The starting design is an antibody Fv that sits on a mostly helical face of a DUF3802 domain-containing protein from Colwelliaceae, with the heavy chain (HC) supplying more of the interface than the light chain (LC).

Target: MKSLLKSIQYDMLDFIEGEDEGDADYTSEDVKLCITSLLEFMSSMASEAQTLESSKEHVKTVVLSLNSLNHQCGDCLIETDQREDICEFIKKVMSAANVVFSGDITEEWREW

Starting design: VH: QVQLVQSGAEVKKPGASVKVSCKAFGYTSGISASHWVRQAPGQGLEWVGWIIIVFDVTNYAQKFQGRVTMTRDTSISTAYMELSRLRSDDTAVYYCARLDPGGQFSWIWGQGTMVTVSS VL: DIQMTQSPSSVSASVGDRVTIACRASESISNKLNWYQQRPGKAPQLLIYAASNLQSGVPSRFSGSGSGTDFTLTINSLQPEDFATYYCQQISTLPLTFGGGTKLEIK

The predicted pose of the binder on its target:
């Protein structure tokens, strides 16, 4: 879990600082907002007992927040590796909350 | 029955560090945050941060970033908060709190640990 | 950060009175608000969760209402054991924040 958050954060930050510089369409503040959104999701899931329905509302909230953030960043903040890590992060939080589900719980709302 | 028991009172000099423990009894498995809240004498409550124990993931209030470290030892069901470079305005009662998994969607509080910082 | 403004800061009332304490959030927190009672020298104890739900074991003279930004704790028929300080807390957004407290003194 810690490594997933670090991987997401460092990959996004490394792209900004890379000598290849494409001109990143996002800033270090955008990266902080992404990590904060994931931590807010964890906080919400840890603040009360969850059902599948209540946890879907938390998943919807974080996915819609990341849709908006990614769009503001020209759809360049969340790429394949970060998408996979974010989805795995969400799945692990759901599992730790003892919520049973199948498939990709983010797919209904996810635009990235 | 769910209960949180904290370590005893501490007296420290400015510049030192303090590490407060919070042992949990009667908790079931699951995602659970251990929150830390402090209260200076005669003052209100101030959130310091949390640790999600199962994942060892932390978030600290900005005021404490760089001086606070929250850890845990799952083998003895204990969470820790360490505050470094203490100063007199860190004098407070430090509480741990966790979600009540069996009752309602609110916190169960430890008894508090008085930390006094004086020269 | 979401600022929680609590009023009044203190109130004196008699046994049997009705007391109302207000809490305002600087932005919408939906119903993500808790109310705590803290007696001198003790840890806070939950009274109300999710703005209006009474915690198990709390006397029915306590009630909570509100959503969004404006919230109220009401104590009907005040009792001597209600002498304490009361805090609201938002749990919507990190960092979690508390109101400044209301000290209730019984006369």
């Amino acid at each position: 879990m810690k490594s997933l958050l670090k991987s997401i954060q460092y990959d996004m930050l490394d792209f900004i600082e890379g000598e290849d510089e494409g001109d990143a369409d996002y800033t270090s503040e955008d990266v902080k907002l992404c990590i904060t959104s994931l931590l807010e999701f964890m906080s919400s899931m840890a603040s009360e007992a969850q059902t599948l329905e209540s946890s879907k509302e938390h998943v919807k909230t974080v996915v819609l927040s990341l849709n908006s953030l990614n769009h503001q960043c020209g759809d360049c903040l969340i790429e394949t590796d970060q998408r996979e890590d974010i989805c795995e992060f969400i799945k692990k939080v759901m599992s730790a909350a003892n919520v049973v589900f199948s498939g990709d719980i983010t797919e209904e709302w996810r635009e990235w | 029955q769910v209960q949180l028991v904290q370590s005893g009172a501490e007296v420290k000099k400015p510049g030192a560090s303090v590490k407060v423990s919070c042992k949990a009894f009667g908790y079931t498995s699951g995602i659970s945050a251990s929150h830390w809240v402090r209260q200076a004498p005669g003052q209100g409550l101030e959130w310091v941060g949390w640790i999600i124990i199962v994942f060892d993931v932390t978030n600290y209030a900005q005021k404490f970033q760089g001086r606070v470290t929250m850890t845990r030892d799952t083998s003895i069901s204990t969470a820790y908060m360490e505050l470094s470079r203490l100063r007199s305005d860190d004098t407070a009662v430090y509480y741990c709190a966790r979600l009540d998994p069996g009752g309602q969607f609110s916190w169960i509080w430890g008894q508090g640990t008085m930390v006094t910082v004086s020269s | 950060d979401i600022q929680m403004t609590q009023s009044p800061s203190s109130v004196s009332a008699s046994v049997g009175d009705r007391v109302t304490i207000a809490c305002r959030a600087s932005e919408s927190i939906s119903n993500k608000l808790n109310w705590y009672q803290q007696r001198p020298g003790k840890a806070p104890q939950l009274l109300i969760y999710a703005a209006s739900n009474l915690q198990s074991g709390v006397p029915s003279r306590f009630s909570g209402s509100g959503s969004g930004t404006d919230f109220t704790l009401t104590i009907n028929s005040l009792q001597p054991e209600d002498f304490a300080t009361y805090y609201c807390q938002q749990i919507s957004t990190l960092p979690l924040t508390f109101g400044g407290g209301t000290k209730l003194e019984i006369k």

Every structure and every effect on binding here comes from computation, not experiment. Numbering is sequential along each chain, not by an antibody scheme.

In CDR-H2, HC I52, F55 and V57 cover a nonpolar patch made of target M1, L5, M42, V93 and A96. Beside them, HC D56 forms a salt bridge with target K2, and HC W50 rests on target S43. HC I31 lies against target A46, A96 and A97, with a backbone hydrogen bond to A96. HC L99, HC F105 and LC K32 gather around target E48, while LC L94 meets target E40 and S43. This is the first working design.

### Mutant 1

Given HC W50->N/V57->M/F105->H and LC K32->P, the mutant is expected to bind far more weakly than the working design. It cannot be placed reliably on the target, so only the old contacts offer clues. Asparagine has much less surface than tryptophan to lay against target S43, and proline cannot replace the salt bridge to target E48. Either could matter, but the four substitutions cannot be separated.

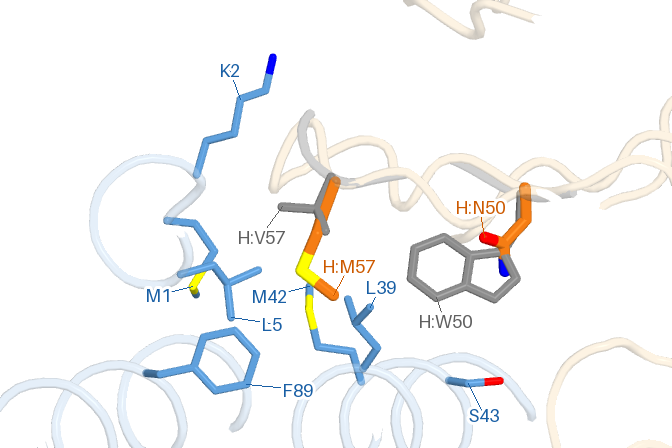
HC V57->M/W50->N laid onto the earlier pose near target M1, L5, M42 and S43, with old side chains gray, new ones orange and target residues blue. Throughout, dashed lines are the polar contacts of just the one model drawn; a bond that most other predictions lack is treated as absent in the text.

### Mutant 2

Think of HC G30->Y/I31->A as a large predicted downgrade to binding. No dependable pose emerges for this CDR-H1 pair. Alanine probably gives up much of the packing that isoleucine has with target A46, A96 and A97. HC G30 only grazes target A96 and N98, and the loop may need its flexibility or small size.

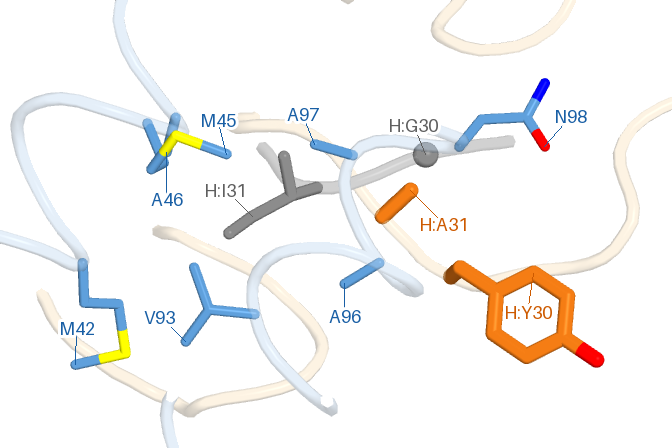
HC G30->Y/I31->A with target A46, A96, A97 and N98.

### Mutant 3

For LC S92->G/T93->S, the computed result is a gain in binding over the working design. In CDR-L3, the threonine only brushes target E40, whereas the new serine hydrogen-bonds to it. Losing the methyl group may let the hydroxyl approach the carboxylate more easily. LC position 92 has no lasting target contact before or after, though glycine could help the loop adjust. Both substitutions enter the working design.

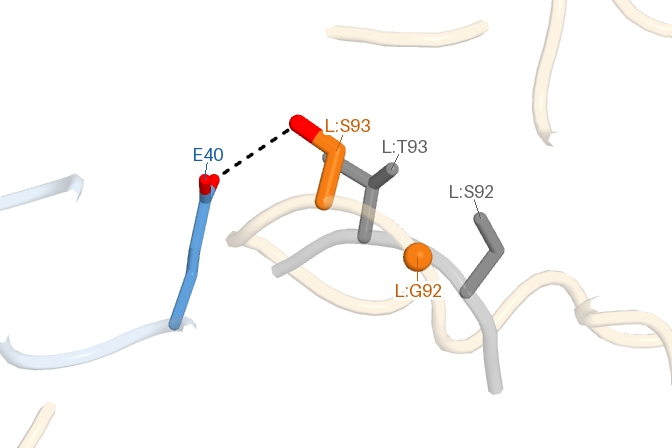
LC S92->G/T93->S beside target E40.

### Mutant 4

If the binder acquires HC I31->M/L99->P, the complex is predicted to be more stable. HC M31 keeps the packing on target A46 and A96 and the backbone hydrogen bond, and now reaches target M42, M45 and V93. A long, flexible, unbranched side chain seems well suited to this nonpolar space between helices. In CDR-H3, HC P99 stays against target S47 but drops the leucine's contact with target E48. The pair is carried forward, and the gain belongs to the two together.

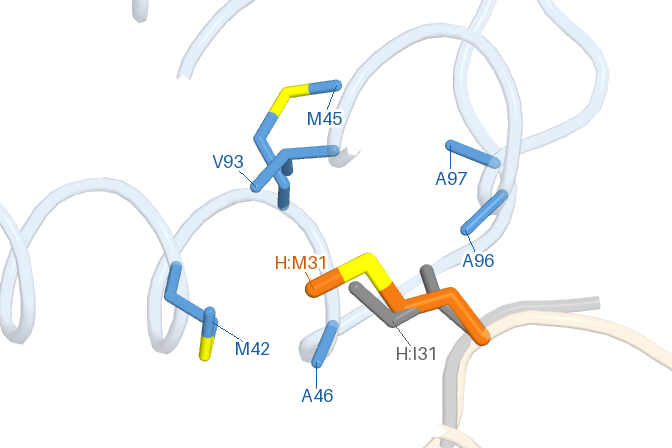
HC I31->M among target M42, M45, A46, V93, A96 and A97.

### Mutant 5

HC S29->Y/V57->F is predicted to be affinity-lowering. Locally it looks attractive. The tyrosine hydrogen-bonds to the backbone of target M45 and E48 and lies against target E48, A49 and A97, where serine had no stable contact. The phenylalanine adds target K2 to the valine's partners.

Elsewhere, though, HC A33, W50 and I52 pick up target A46, while HC W50 and LC L94 lose target L39, and HC D56 loses its salt bridge to target K2. My reading is that the larger rings shift the binder at a net cost.

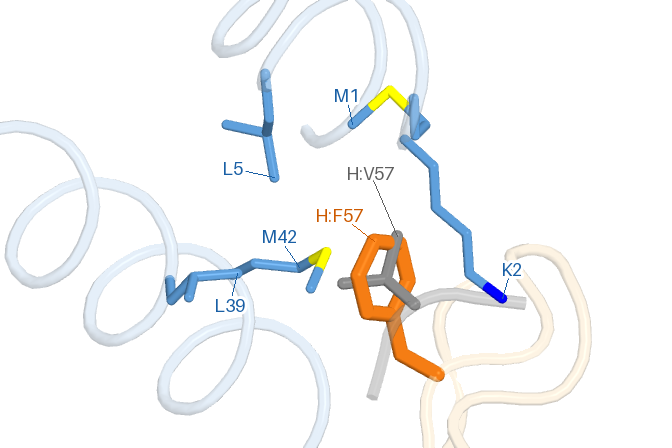
HC V57->F with target M1, K2, L5, L39 and M42.

### Mutant 6

With HC A33->W/V54->D, predicted binding is greatly diminished. The original residues sit just within reach of target A46 and A96, respectively, and the mutant has no trustworthy pose. Tryptophan may be too big for the gap, and aspartate would bring a charge up to a nonpolar surface.

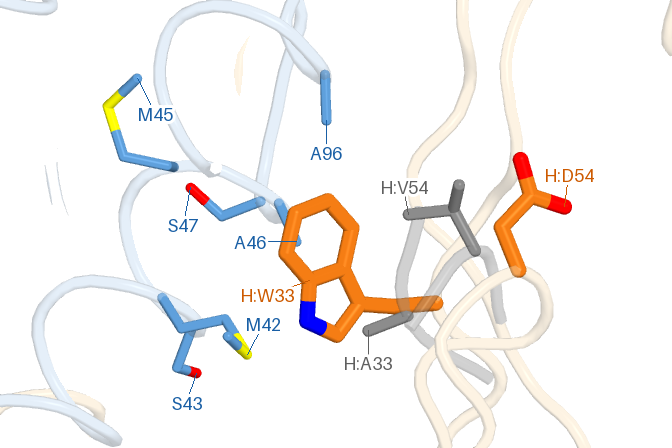
HC A33->W/V54->D laid onto the earlier pose near target M42, A46, S47 and A96.

### Mutant 7

Given HC N59->Y/Q104->P/F105->N and LC I91->L, the mutant is expected to bind better than the working design. HC Y59 packs against target L39, which the asparagine only skimmed, and an aromatic ring is a natural partner for leucine. HC N105 makes a backbone hydrogen bond to target E48, replacing the phenylalanine's packing, which by now is on target S47.

HC position 104 still hardly meets target E48, and LC position 91 stays off the target, so any contribution from them is probably indirect. All four substitutions join the working design.

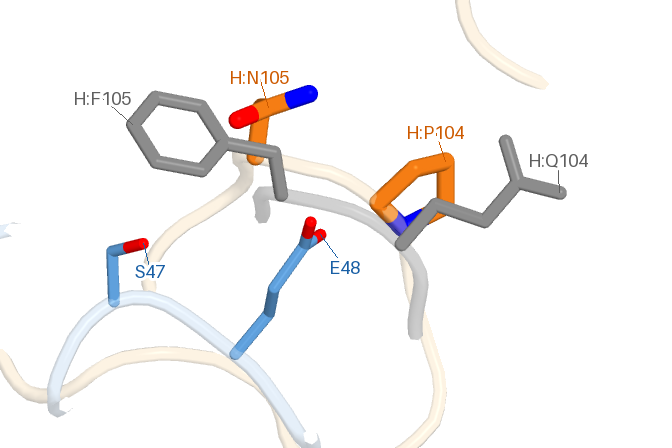
HC Q104->P/F105->N beside target S47 and E48.

### Mutant 8

HC V57->I/Y59->H amounts to a large downgrade in modelled binding. Both positions keep their partners: target M1, L5 and M42 for the isoleucine, and target L39 for the histidine. What disappears is a hydrogen bond that HC W50 makes to target S43 in the working design. Small changes in shape may disturb the neighbouring tryptophan, but the contacts do not fully explain so large a loss.

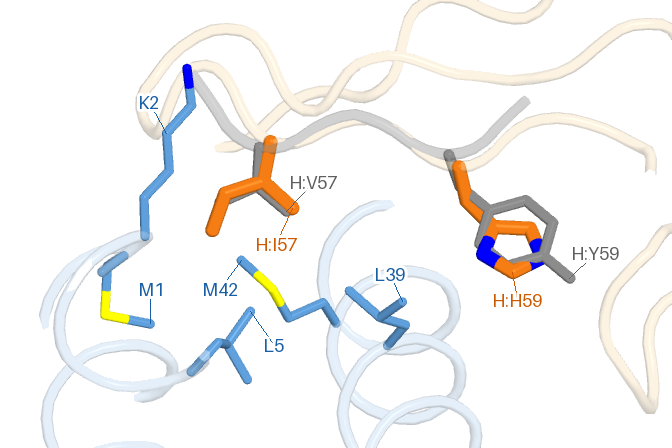
HC V57->I/Y59->H with target M1, L5, L39 and M42.

### Mutant 9

For HC I52->V and LC L94->E, the computed result is a heavy loss of binding, with no reliable pose. In the working design, LC L94 lies against target L39 and E40 and makes a backbone hydrogen bond to the latter. Glutamate there would probably put two negative charges side by side. Shortening HC I52 may also loosen its contact with target M42.

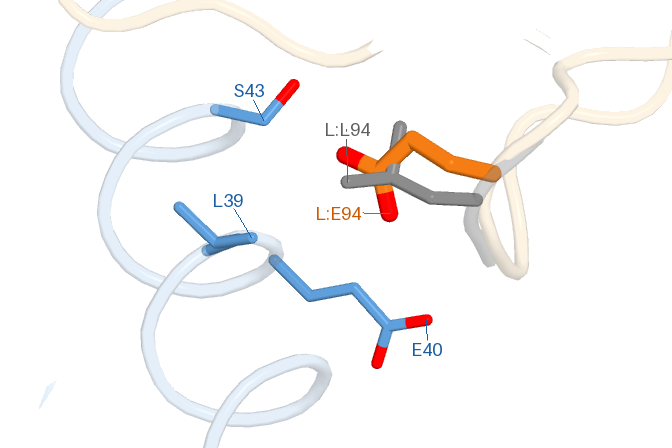
LC L94->E laid onto the earlier pose near target L39, E40 and S43.

### Mutant 10

If the binder takes on HC M31->I/F55->D, the complex is predicted to be less stable. Isoleucine keeps the backbone hydrogen bond to target A96 but no longer reaches target M45 or V93. Aspartate hydrogen-bonds to the backbone of target M1 and K2, yet abandons the ring's packing on target M42, V93 and A96. HC D56 and V57 also shuffle their contacts with target M1 and K2. The new hydrogen bonds apparently do not pay for the lost nonpolar contact.

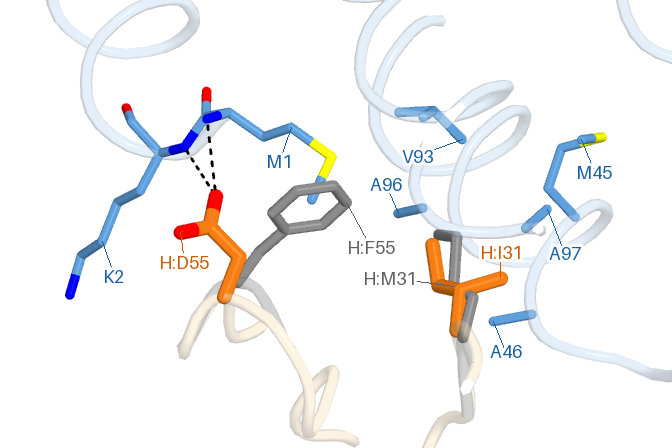
HC M31->I/F55->D with target M1, K2, M45, V93 and A96.

### Mutant 11

HC G30->V/D56->E/N105->G with LC S93->D comes out as strongly affinity-lowering in the prediction. Without a credible pose, the reasons are guesses. Glutamate keeps the charge of HC D56 but may be too long for the same fit with target K2. LC D93 puts an acid near target E40, which the serine by now only grazes. Removing one glycine and adding another could also reshape the HC loops.

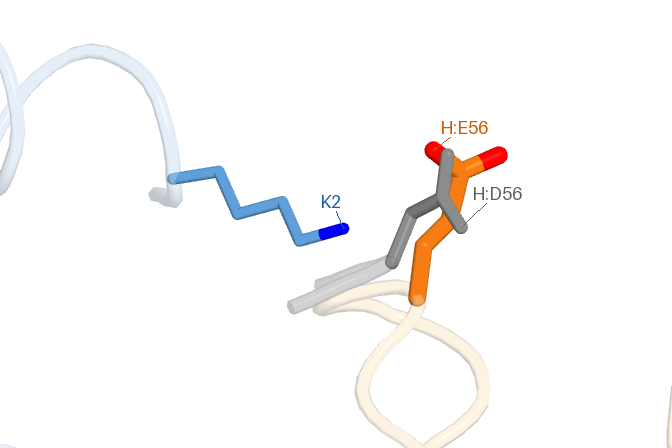
HC D56->E beside target K2.

### Mutant 12

With HC W50->M/F55->I, predicted binding is sharply diminished, and the binder's placement is uncertain. HC W50 covers target L39 and S43 and hydrogen-bonds to that serine, while methionine has no equivalent of the indole NH. HC F55 spans target M1, M42, V93 and A96. Both replacements are hydrophobic, which suggests that hydrophobicity alone is not enough for at least one site.

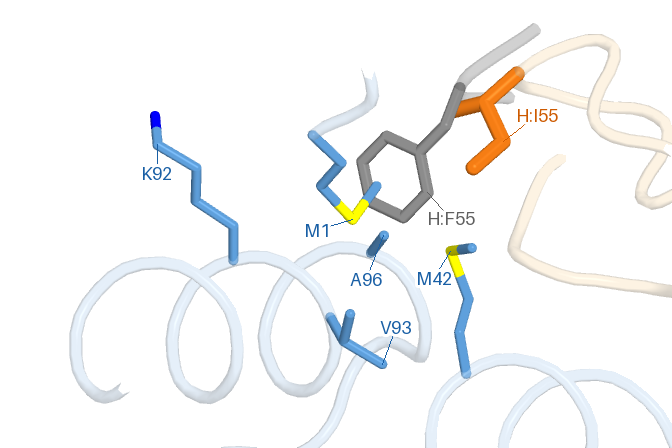
HC F55->I with target M1, M42, V93 and A96.

### Mutant 13

Given HC F55->L/D56->F/P99->S and LC L94->I, the mutant is expected to fall far short of the working design in binding. HC L55 retains the ring's partners, but HC F56 loses the salt bridge, backbone hydrogen bond and close packing with target K2. LC I94 keeps its packing but loses the backbone hydrogen bond to target E40. HC S99 trades contact with target S47 for a hydrogen bond to the backbone of target A46. The lost polar anchors are plausible causes, though neither is tested alone.

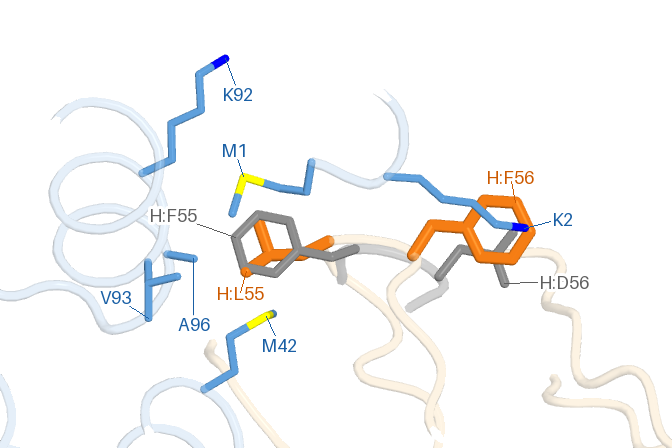
HC F55->L/D56->F with target M1, K2, M42, V93 and A96.

### Mutant 14

Think of HC G30->P/F55->V/V57->L with LC L94->I as a major predicted downgrade to binding. There is no convincing pose to inspect. Valine is probably too short to bridge target M1 and V93 as the phenylalanine does, and proline restricts a backbone that glycine leaves free. The other substitutions alter side-chain shape against target L5 and L39.

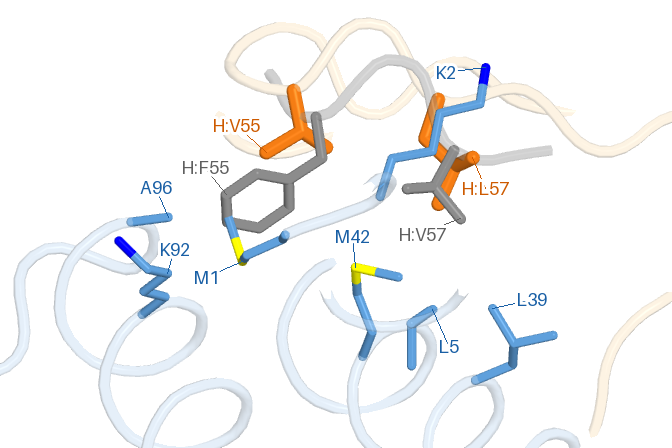
HC F55->V/V57->L with target M1, L5, M42 and A96.

### Mutant 15

For HC M31->L/Y59->N/N105->G and LC L91->D, the computed result is weaker binding than the working design. HC L31 misses target M42 and V93 and loses the backbone hydrogen bond to target A96, again hinting that branched side chains fit less well there. HC N59 still meets target L39, but with a smaller side chain, and HC G105 loses the hydrogen bond to target E48. LC D91 makes no stable target contact, so its role is unclear.

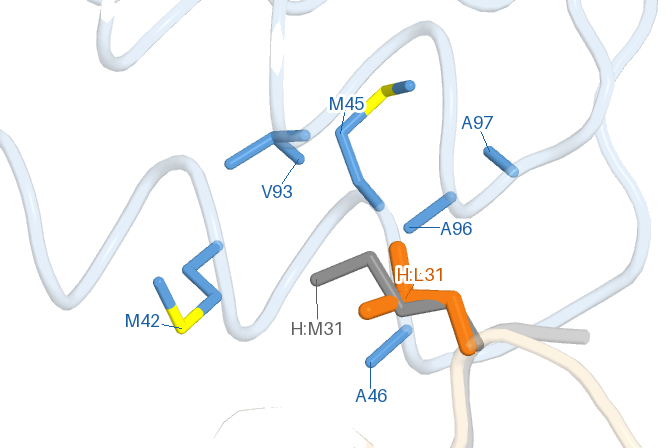
HC M31->L among target M42, M45, A46, V93, A96 and A97.

### Mutant 16

Assuming the binder acquires HC F55->R/P104->A, the complex is predicted to be much less stable. No pose can be trusted, but arginine would bring a positive charge onto the nonpolar patch, close to target K2 and K92. HC P104 scarcely contacts target E48, so any effect of the alanine more likely comes through loop shape.

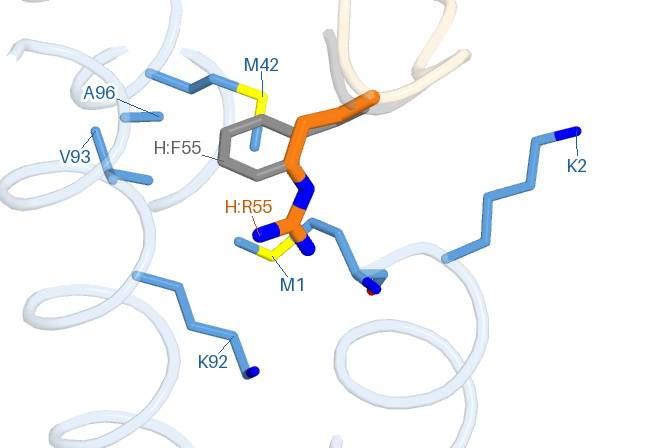
HC F55->R laid onto the earlier pose near target M1, K2, M42, K92 and V93.

### The resulting design and what the target wants

The best design is mutant 7, which carries HC I31->M/N59->Y/L99->P/Q104->P/F105->N and LC I91->L/S92->G/T93->S. It is predicted to bind far better than the start, and its interface is modelled with confidence.

Final design: VH: QVQLVQSGAEVKKPGASVKVSCKAFGYTSGMSASHWVRQAPGQGLEWVGWIIIVFDVTYYAQKFQGRVTMTRDTSISTAYMELSRLRSDDTAVYYCARPDPGGPNSWIWGQGTMVTVSS VL: DIQMTQSPSSVSASVGDRVTIACRASESISNKLNWYQQRPGKAPQLLIYAASNLQSGVPSRFSGSGSGTDFTLTINSLQPEDFATYYCQQLGSLPLTFGGGTKLEIK

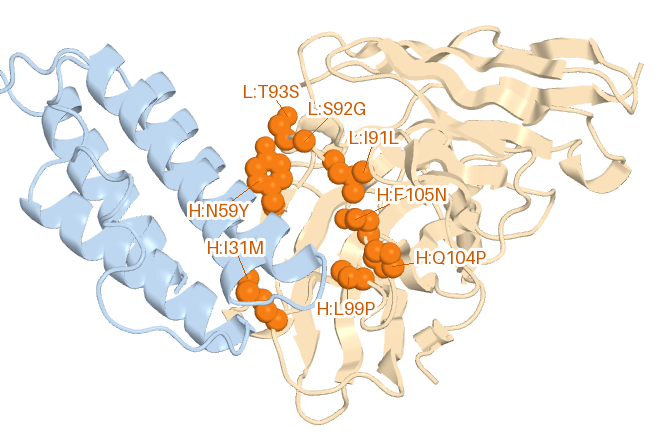
The whole final complex, with the target pale blue, the binder pale orange and side chains that differ from the start as orange spheres.

Every mutant combines substitutions, so preferences at single positions remain inferences. The predictions favor a closely fitted nonpolar core around target M42, V93 and A96, extending to target M1 and L5. That means a flexible methionine at HC 31, phenylalanine at HC 55, isoleucine at HC 52 and a compact valine at HC 57.

Around that core, they favor aspartate at HC 56 for target K2, tryptophan at HC 50 for target L39 and S43, tyrosine at HC 59 for target L39, and leucine at LC 94 for target L39 and E40. HC P99 and N105 serve the edge at target S47 and E48, and small, uncharged residues suit LC 92 and 93.

The predictions argue against charged or smaller side chains at HC 55, short or branched ones at HC 31, extra bulk at HC 57, replacing HC G30, and placing acids near target E40. New contacts appear most useful when the existing anchors on target K2, L39 and S43 stay in place.